Client: The target is an MmcQ/YjbR family DNA-binding protein from Pseudomonadota: MNWEEAVAFALSLPGTEMSTSYGAPAVKANGHTILSPGREAGSFCLHIDRDTVEMLMETDPDNWWQTPHYAGWPAVLVRHDSADTDRVRLMIERARDQAASRPRPRPRPVKKG

The starting design is a minibinder of 82 residues: SKEAERNIKELLEEFRQEFKIIKKKIPDSKRDEYNEKKGIFKQIKKDFKALVDDEEDDLSEYEDFYFDTVNFYFNMKELLEQ

Co-folded model of the target and the binder:
């Protein structure tokens, strides 16, 4: 699953929308980012709880990892074209459900110009 | 969260140093894009100050803000990519 496919799947879930944050694309649920572009080639970023991030990196470190900018934060890079597409879909659903259950964030300018 | 706040402050300092470098190297053809990115950086600083001044203690607010600004950091650095 690549970025475009992950976005398409996430947008099929209830309460999701395509948006931007400071000029970068983001899929949001309840105002919280759940998907954003990966800053390494061949990846995208999933925003999900720390325990799930640790589980994913422990069980499949080749396809789920963090770089220094993400280390210790509730986000994980997902390798494009992972063979476990069903697991990627399940984790996107989990991230959406988590975002939907949180309080809506305070409004912030997230667009250019 | 004080740890999240500190991490954001460090990232914003990286932005400031990077904008100094970009300003010296940016070709005239990219000046409008540079000015747009600089304006977004000013807005990011205002949003961070508002988050801190409101004494927000919801960690998820700081986390969302951090990731938004990390994505901007990489977009900013692309100004020098050809």
């Amino acid at each position: 699953m690549n970025w475009e496919e992950a976005v398409a799947f996430a947008l099929s879930l209830p309460g999701t929308e395509m948006s931007t944050s400071y000029g970068a694309p983001a899929v949001k649920a309840n105002g919280h980012t759940i998907l954003s572009p990966g800053r390494e080639a061949g990846s995208f970023c999933l925003h999900i709880d720390r325990d799930t991030v640790e589980m994913l990196m422990e069980t499949d470190p080749d396809n789920w990892w963090q770089t220094p900018h993400y280390a210790g934060w509730p986000a994980v890079l997902v390798r494009h074209d992972s063979a476990d597409t069903d697991r990627v879909r399940l984790m996107i659903e989990r991230a959406r459900d988590q975002a939907a259950s949180r309080p809506r964030p305070r409004p912030r300018p997230v667009k250019k110009g | 969260s004080k740890e999240a706040e500190r991490n954001i402050k460090e990232l914003l300092e990286e932005f400031r140093q990077e904008f100094k470098i970009i300003k010296k190297k940016i070709p005239d053809s990219k000046r409008d894009e540079y000015n747009e990115k600089k304006g977004i950086f000013k807005q990011i600083k205002k949003d961070f100050k508002a988050l801190v001044d409101d004494e927000e203690d919801d960690l998820s607010e700081y986390e969302d803000f951090y990731f938004d600004t990390v994505n901007f950091y990489f977009n900013m650095k692309e100004l020098l990519e050809q």

Where do they meet?

Consultant: Binder helix 3 supplies most of the interface. Its Phe67 sits among target His47, Tyr70, Trp73, Pro74 and Ala75, while its acidic Glu63, Asp64 and Asp68 make polar contacts nearby. Helices 2 and 3 both gather around Tyr22, in a target loop. The structures are computed and every outcome is judged from a model's assessment of the interface, with nothing measured in a lab.

Client: Call the best design so far the template, with each step mutating that binder. What does Thr69→Leu do in helix 3?

Consultant: Predicted binding is unchanged. Threonine only grazes target Tyr22, and leucine finds no lasting partner. Binder Val70 and Tyr73 pick up contact with target His69, to no evident benefit, so the starting design remains the template.

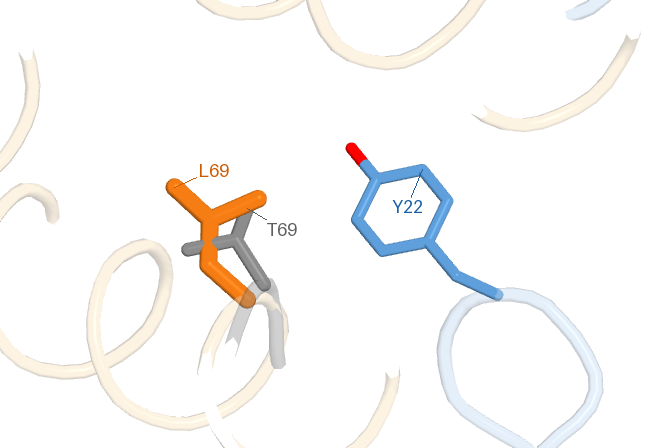
Thr69→Leu near target Tyr22, with the old side chain in gray, the new one in orange and target residues in blue. Here and below, any dashes link polar atoms that lie close in one sampled model; the text goes by what most predictions agree on, which may be fewer bonds.

Client: And Ile40→Gly, in helix 2?

Consultant: It comes out level in the prediction and is not kept. Isoleucine rests against target Tyr22, which glycine hardly reaches. Binder Gln43 now meets that ring and binder Ser60 hydrogen-bonds to target Arg102, which may offset the missing side chain.

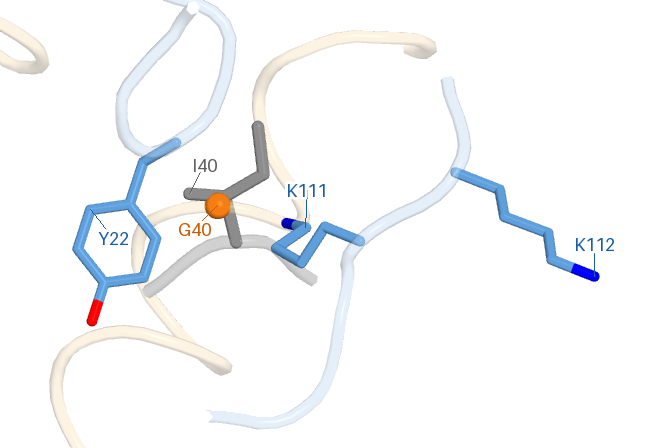
Ile40→Gly with target Tyr22, Lys111 and Lys112.

Client: How does Phe74→Leu fare in helix 3?

Consultant: The prediction is about the same, so the template stands. Either side chain lies against target Arg39, suggesting that this contact needs no aromatic ring. Binder Glu61 also gains a salt bridge to target Arg106.

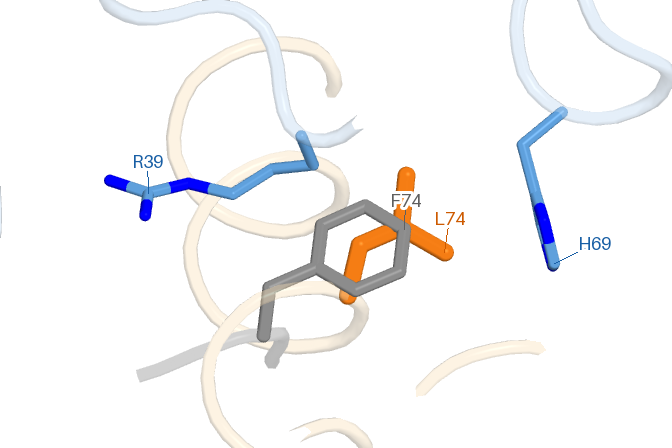
Phe74→Leu with target Arg39 and His69.

Client: What about Phe65→Ile on the same helix?

Consultant: Predicted binding holds steady, and Phe65 stays. Its ring touches target Tyr22 and Arg108, whereas isoleucine just brushes Arg108. New contacts might compensate: binder Leu51 and Glu56 engage target Arg106, and binder Ser60 hydrogen-bonds to target Arg102.

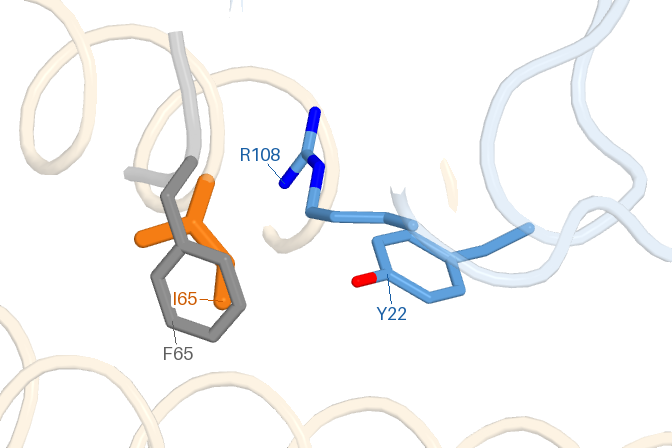
Phe65→Ile with target Tyr22 and Arg108.

Client: What happens with Asp68→Glu, also in helix 3?

Consultant: It leaves predicted binding unchanged. Both acids hydrogen-bond to target Ser21 and lie against Ser21 and Tyr22. The longer glutamate swaps a salt bridge with target Arg108 for one with Lys28, while binder Glu63 loses its bridge to target Arg50. The charges rearrange without a net gain, and the template keeps aspartate.

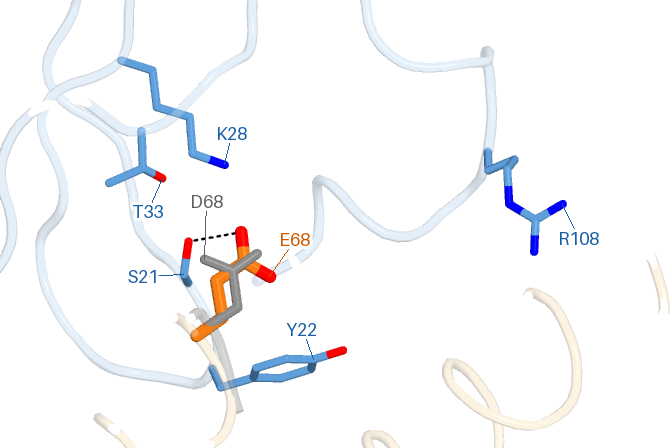
Asp68→Glu with target Ser21, Tyr22, Lys28, Thr33 and Arg108.

Client: And Leu59→Tyr, early in helix 3?

Consultant: It is neither ahead nor behind in the prediction, and is set aside. Leucine scarcely reaches target Arg50, while tyrosine leans on it and adds a hydrogen bond. Such a bond may do little more than replace those both groups make with water.

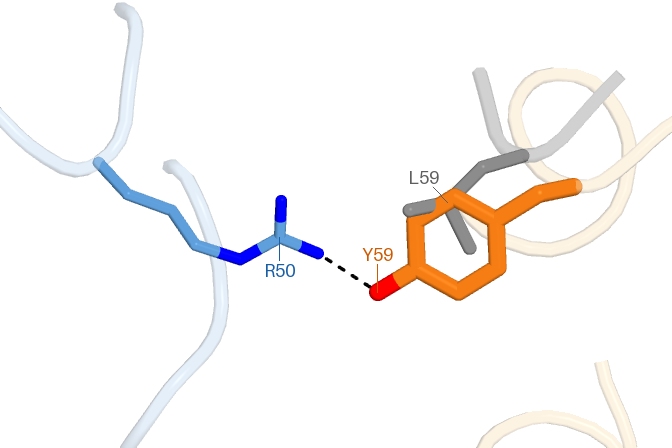
Leu59→Tyr with target Arg50.

Client: Back at position 65, what does Phe65→Tyr give?

Consultant: There is no real change in predicted binding, or any change of template. Tyrosine preserves the ring's contacts with target Tyr22 and Arg108, and its hydroxyl gains no hydrogen bond to the target.

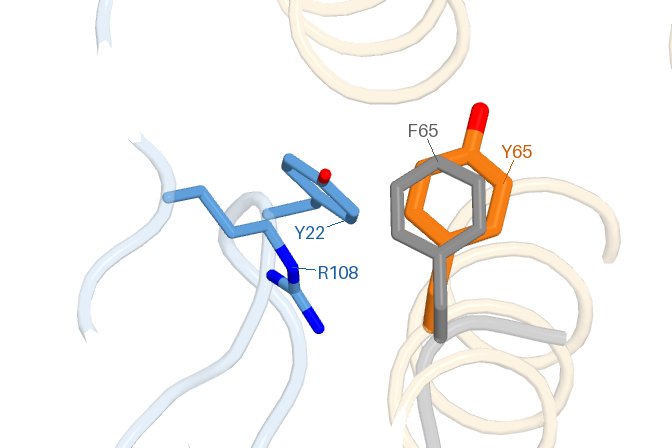
Phe65→Tyr with target Tyr22 and Arg108.

Client: And the smaller, more polar Phe65→Thr?

Consultant: This also ties with the template in the prediction and is not adopted. Threonine loses target Arg108 and only skims Tyr22, while binder Val70 and Tyr73 settle against target His69. With isoleucine, tyrosine and threonine all tolerated, position 65 seems undemanding in this template.

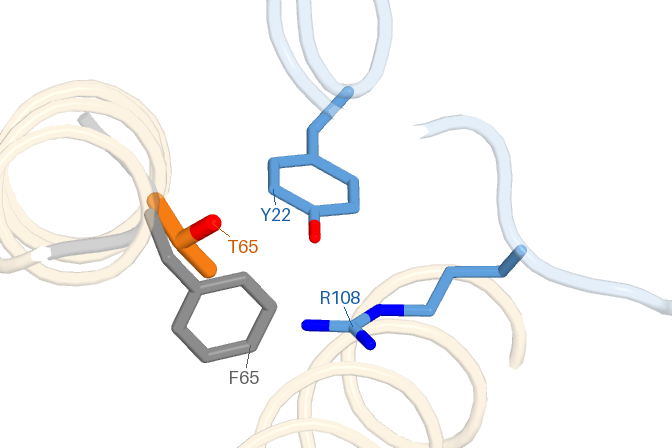
Phe65→Thr with target Tyr22 and Arg108.

Client: What does Gly39→Lys do in helix 2?

Consultant: Predicted binding stays where it is. Neither residue has a lasting contact with the target. Lysine generally suits a helix better than glycine, but no advantage shows here, so glycine remains.

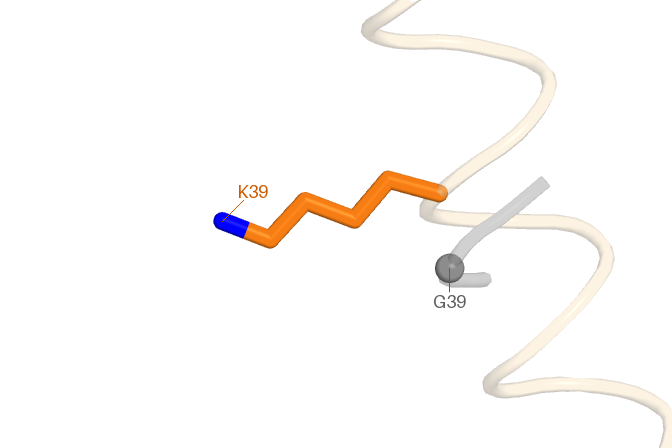
Gly39→Lys, with no target residue near enough to draw.

Client: How about Glu61→His in helix 3?

Consultant: The two come out even in the prediction. Glutamate has no steady partner in the template, whereas histidine rests on target Arg106 and hydrogen-bonds to its backbone. Binder Tyr73 also meets target His69. Extra contacts near the target's C-terminus appear to count for little, and the mutation is dropped.

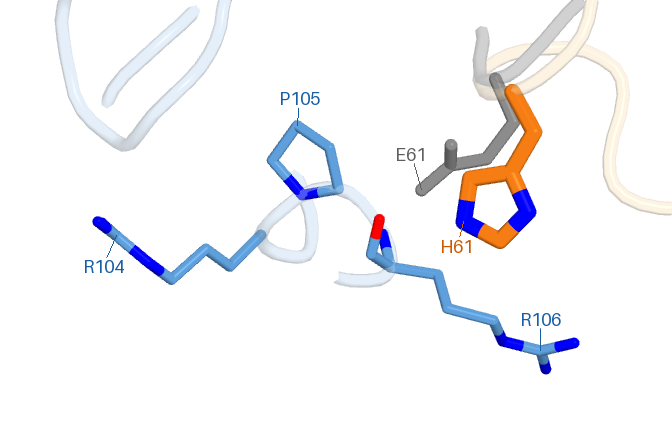
Glu61→His with target Arg104, Pro105 and Arg106.

Client: What is the outcome for Ile40→Phe in helix 2?

Consultant: Predicted binding is improved. Isoleucine contacts only target Tyr22, while phenylalanine covers both Tyr22 and Gly23. Glycine leaves its backbone exposed, and a broad, flat ring plausibly fits that stretch of loop. Since removing the side chain at position 40 has no predicted cost, isoleucine probably makes little use of the available surface. Phe40 enters the template.

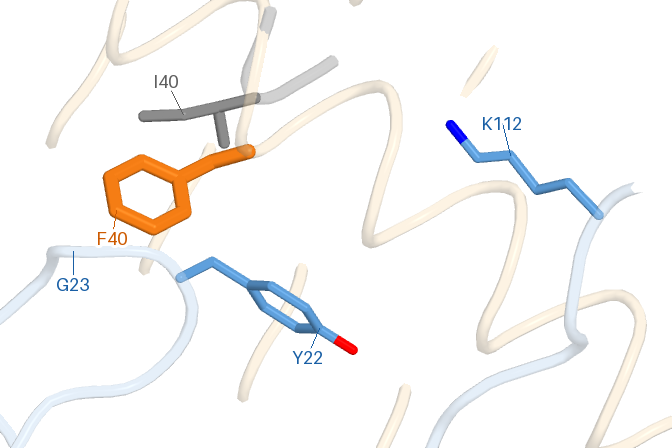
Ile40→Phe with target Tyr22, Gly23 and Lys112.

Client: With Phe40 in place, how does Asp68→Glu compare?

Consultant: Again predicted binding is unchanged. In this template aspartate hydrogen-bonds to target Ser21 and Thr33. Glutamate gives up those bonds, stays against Ser21 and Tyr22, and forms a salt bridge with target Arg108. It looks like an even trade, and Asp68 stays.

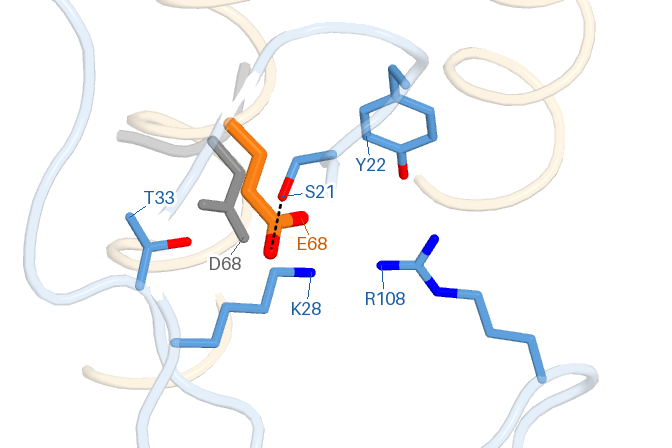
Asp68→Glu with target Ser21, Tyr22, Lys28, Thr33 and Arg108.

Client: And Phe67→Leu, in the middle of helix 3?

Consultant: It comes out far ahead in the prediction. Leucine retains the contacts with target His47, Tyr70, Pro74 and Ala75 but lets go of Trp73, and binder Asp68 ceases to lean on target Tyr22. Those losses do not explain the gain. One possibility is that the rigid ring is too bulky for this largely hydrophobic pocket, and leucine lets the helix seat better. The template now carries Ile40→Phe + Phe67→Leu.

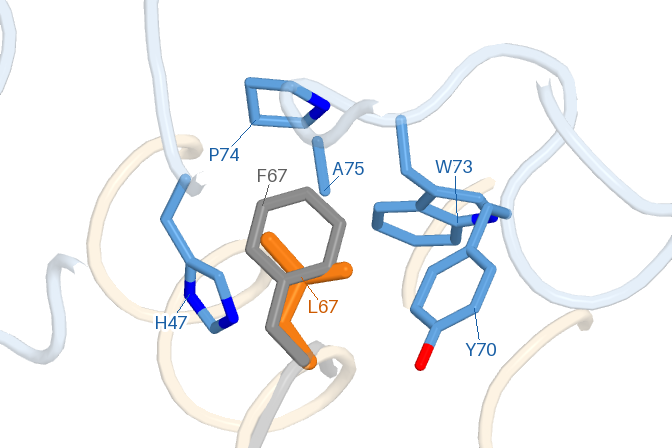
Phe67→Leu with target His47, Tyr70, Trp73, Pro74 and Ala75.

Client: What about Lys77→Leu, late in helix 3?

Consultant: The prediction shows no appreciable difference. Lysine puts a positive charge near target Arg39, and leucine replaces that with a nonpolar contact. Binder Phe74 also reaches target Gly38, and binder Glu81 pairs with Arg39. The repulsion may be mild because lysine can bend toward water. The template keeps Lys77.

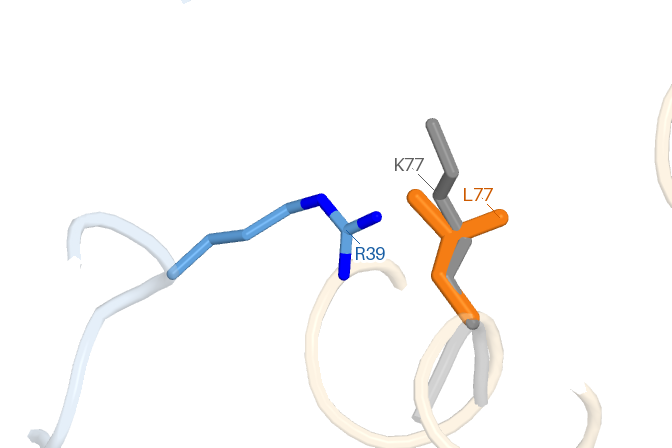
Lys77→Leu with target Arg39.

Client: Over in helix 1, what does Phe15→Ile do?

Consultant: This step improves predicted binding. Neither residue makes steady contact with the target, so the effect is presumably indirect, perhaps through how the binder's helices fit together. Binder Glu81 gains a salt bridge to target Arg39, but that bridge also appears with Lys77→Leu without benefit, making it a doubtful explanation. Ile15 joins Phe40 and Leu67 in the template.

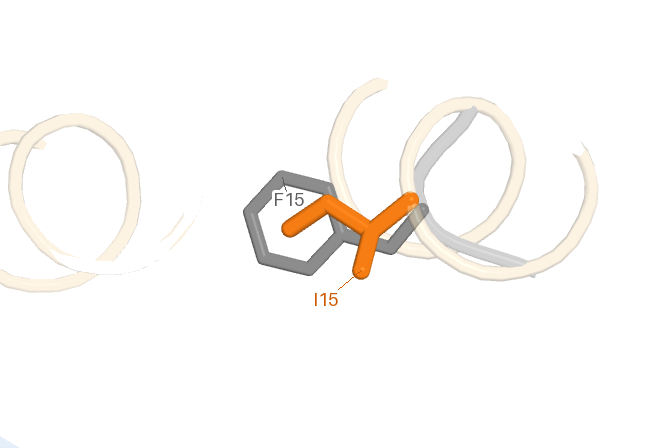
Phe15→Ile, with no target residue near enough to draw.

Client: How does Glu61→Gln do in helix 3?

Consultant: It is level with the template in the prediction and is left out. Glutamate has no settled contact, and glutamine merely grazes target Arg106. Together with the histidine result, this suggests that the charge at position 61 matters little.

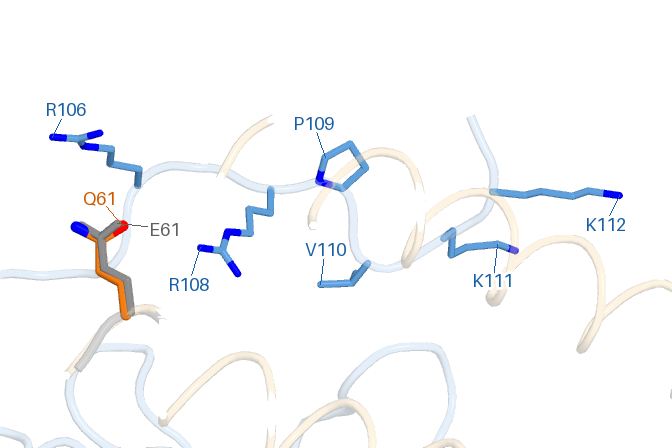
Glu61→Gln with target Arg106, Arg108, Pro109, Val110, Lys111 and Lys112.

Client: And Phe72→Leu, further along that helix?

Consultant: Predicted binding is sharply reduced. Phenylalanine presses against target Tyr22, whereas leucine makes only glancing contact with Tyr22 and Ala24. Other contacts go too: binder Phe65 leaves target Tyr22, binder Asp68 loses its hydrogen bond to target Thr33, and binder Asn71 leaves target Ser36. Binder Ala4 gains target Trp73, and binder Phe65 and Asp68 gain target Arg108, without making up the difference. The ring probably holds the Tyr22 loop in a position that supports the neighboring contacts, so Phe72 stays.

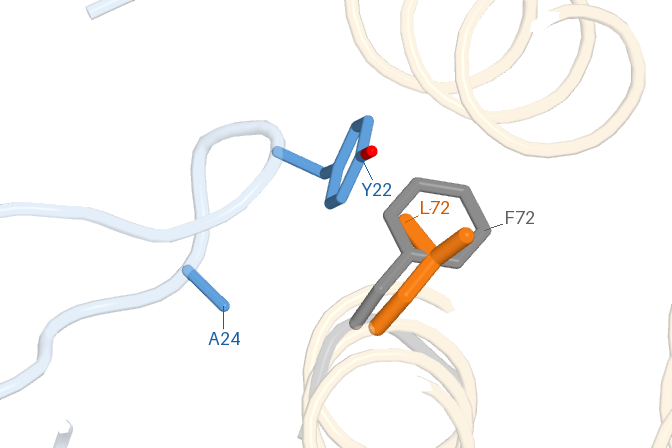
Phe72→Leu with target Tyr22 and Ala24.

Client: What comes of Glu81→Val, in the binder's C-terminal loop?

Consultant: Predicted binding is unaffected, and the template stands. Glutamate's salt bridge to target Arg39 disappears, and valine makes no steady contact in its place. That is further reason to doubt that the bridge explains the gain from Phe15→Ile.

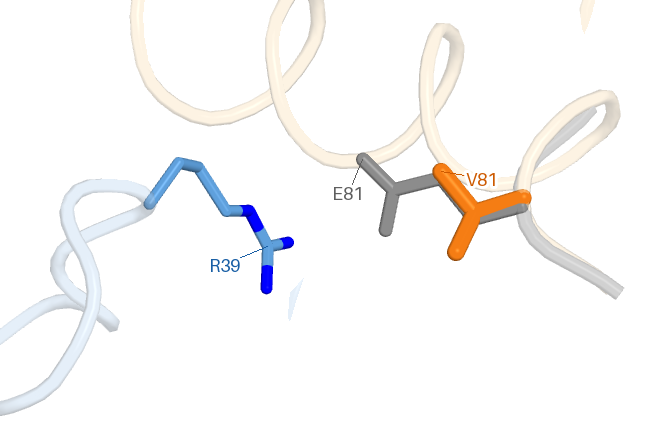
Glu81→Val with target Arg39.

Client: And Leu67→Met in helix 3?

Consultant: It comes out about equal in the prediction, so leucine is retained. Methionine keeps target His47, Pro74 and Ala75 but loses Tyr70. The pocket seems to accept either nonaromatic, hydrophobic side chain, consistent with phenylalanine having an awkward shape for it.

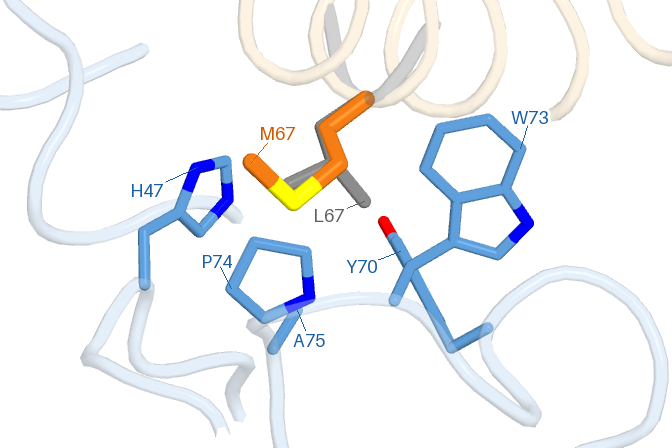
Leu67→Met with target His47, Tyr70, Trp73, Pro74 and Ala75.

Client: Which design is best overall?

Consultant: The one carrying Phe15→Ile + Ile40→Phe + Phe67→Leu. Its predicted binding is greatly improved over the start, and its interface is modelled with confidence. Its sequence is: SKEAERNIKELLEEIRQEFKIIKKKIPDSKRDEYNEKKGFFKQIKKDFKALVDDEEDDLSEYEDFYLDTVNFYFNMKELLEQ

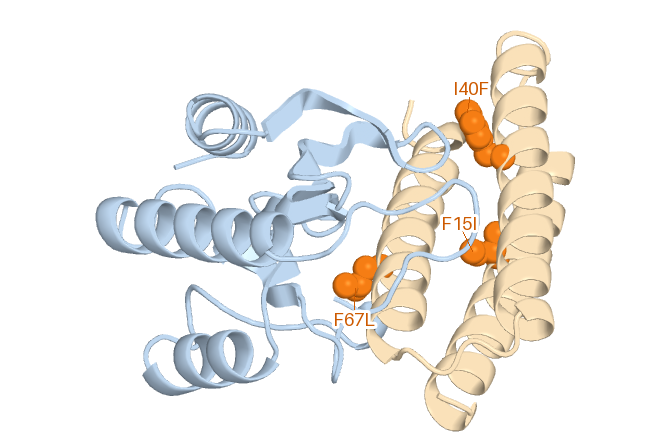
The final complex, with the target in pale blue, the binder in pale orange and the side chains from Phe15→Ile + Ile40→Phe + Phe67→Leu as orange spheres.

Client: So what does this target want from a binder?

Consultant: The predictions favor different side chains at two patches. At the target's Tyr22 loop they favor aromatic rings, with binder Phe72 against Tyr22 and binder Phe40 spanning Tyr22 and Gly23. In the pocket of target His47, Tyr70, Pro74 and Ala75, they favor leucine or methionine at binder position 67. Away from the interface, they prefer isoleucine to phenylalanine at binder position 15.

Polar contacts surround these patches in the final model: binder Glu63 with target Arg50, binder Asp64 with target His32 and Arg102, and binder Asp68 with target Ser21 and Thr33. Glutamate is tolerated at 68, while 63 and 64 are never mutated, so their importance is uncertain.

The predictions argue against phenylalanine at 67 and leucine at 72, so the same substitution can have opposite effects along one helix. They offer little reward for added contacts with target Arg39, Arg50 or the basic C-terminal tail. What they favor most is a hydrophobic side chain shaped for each patch: aromatic at the loop, nonaromatic in the pocket.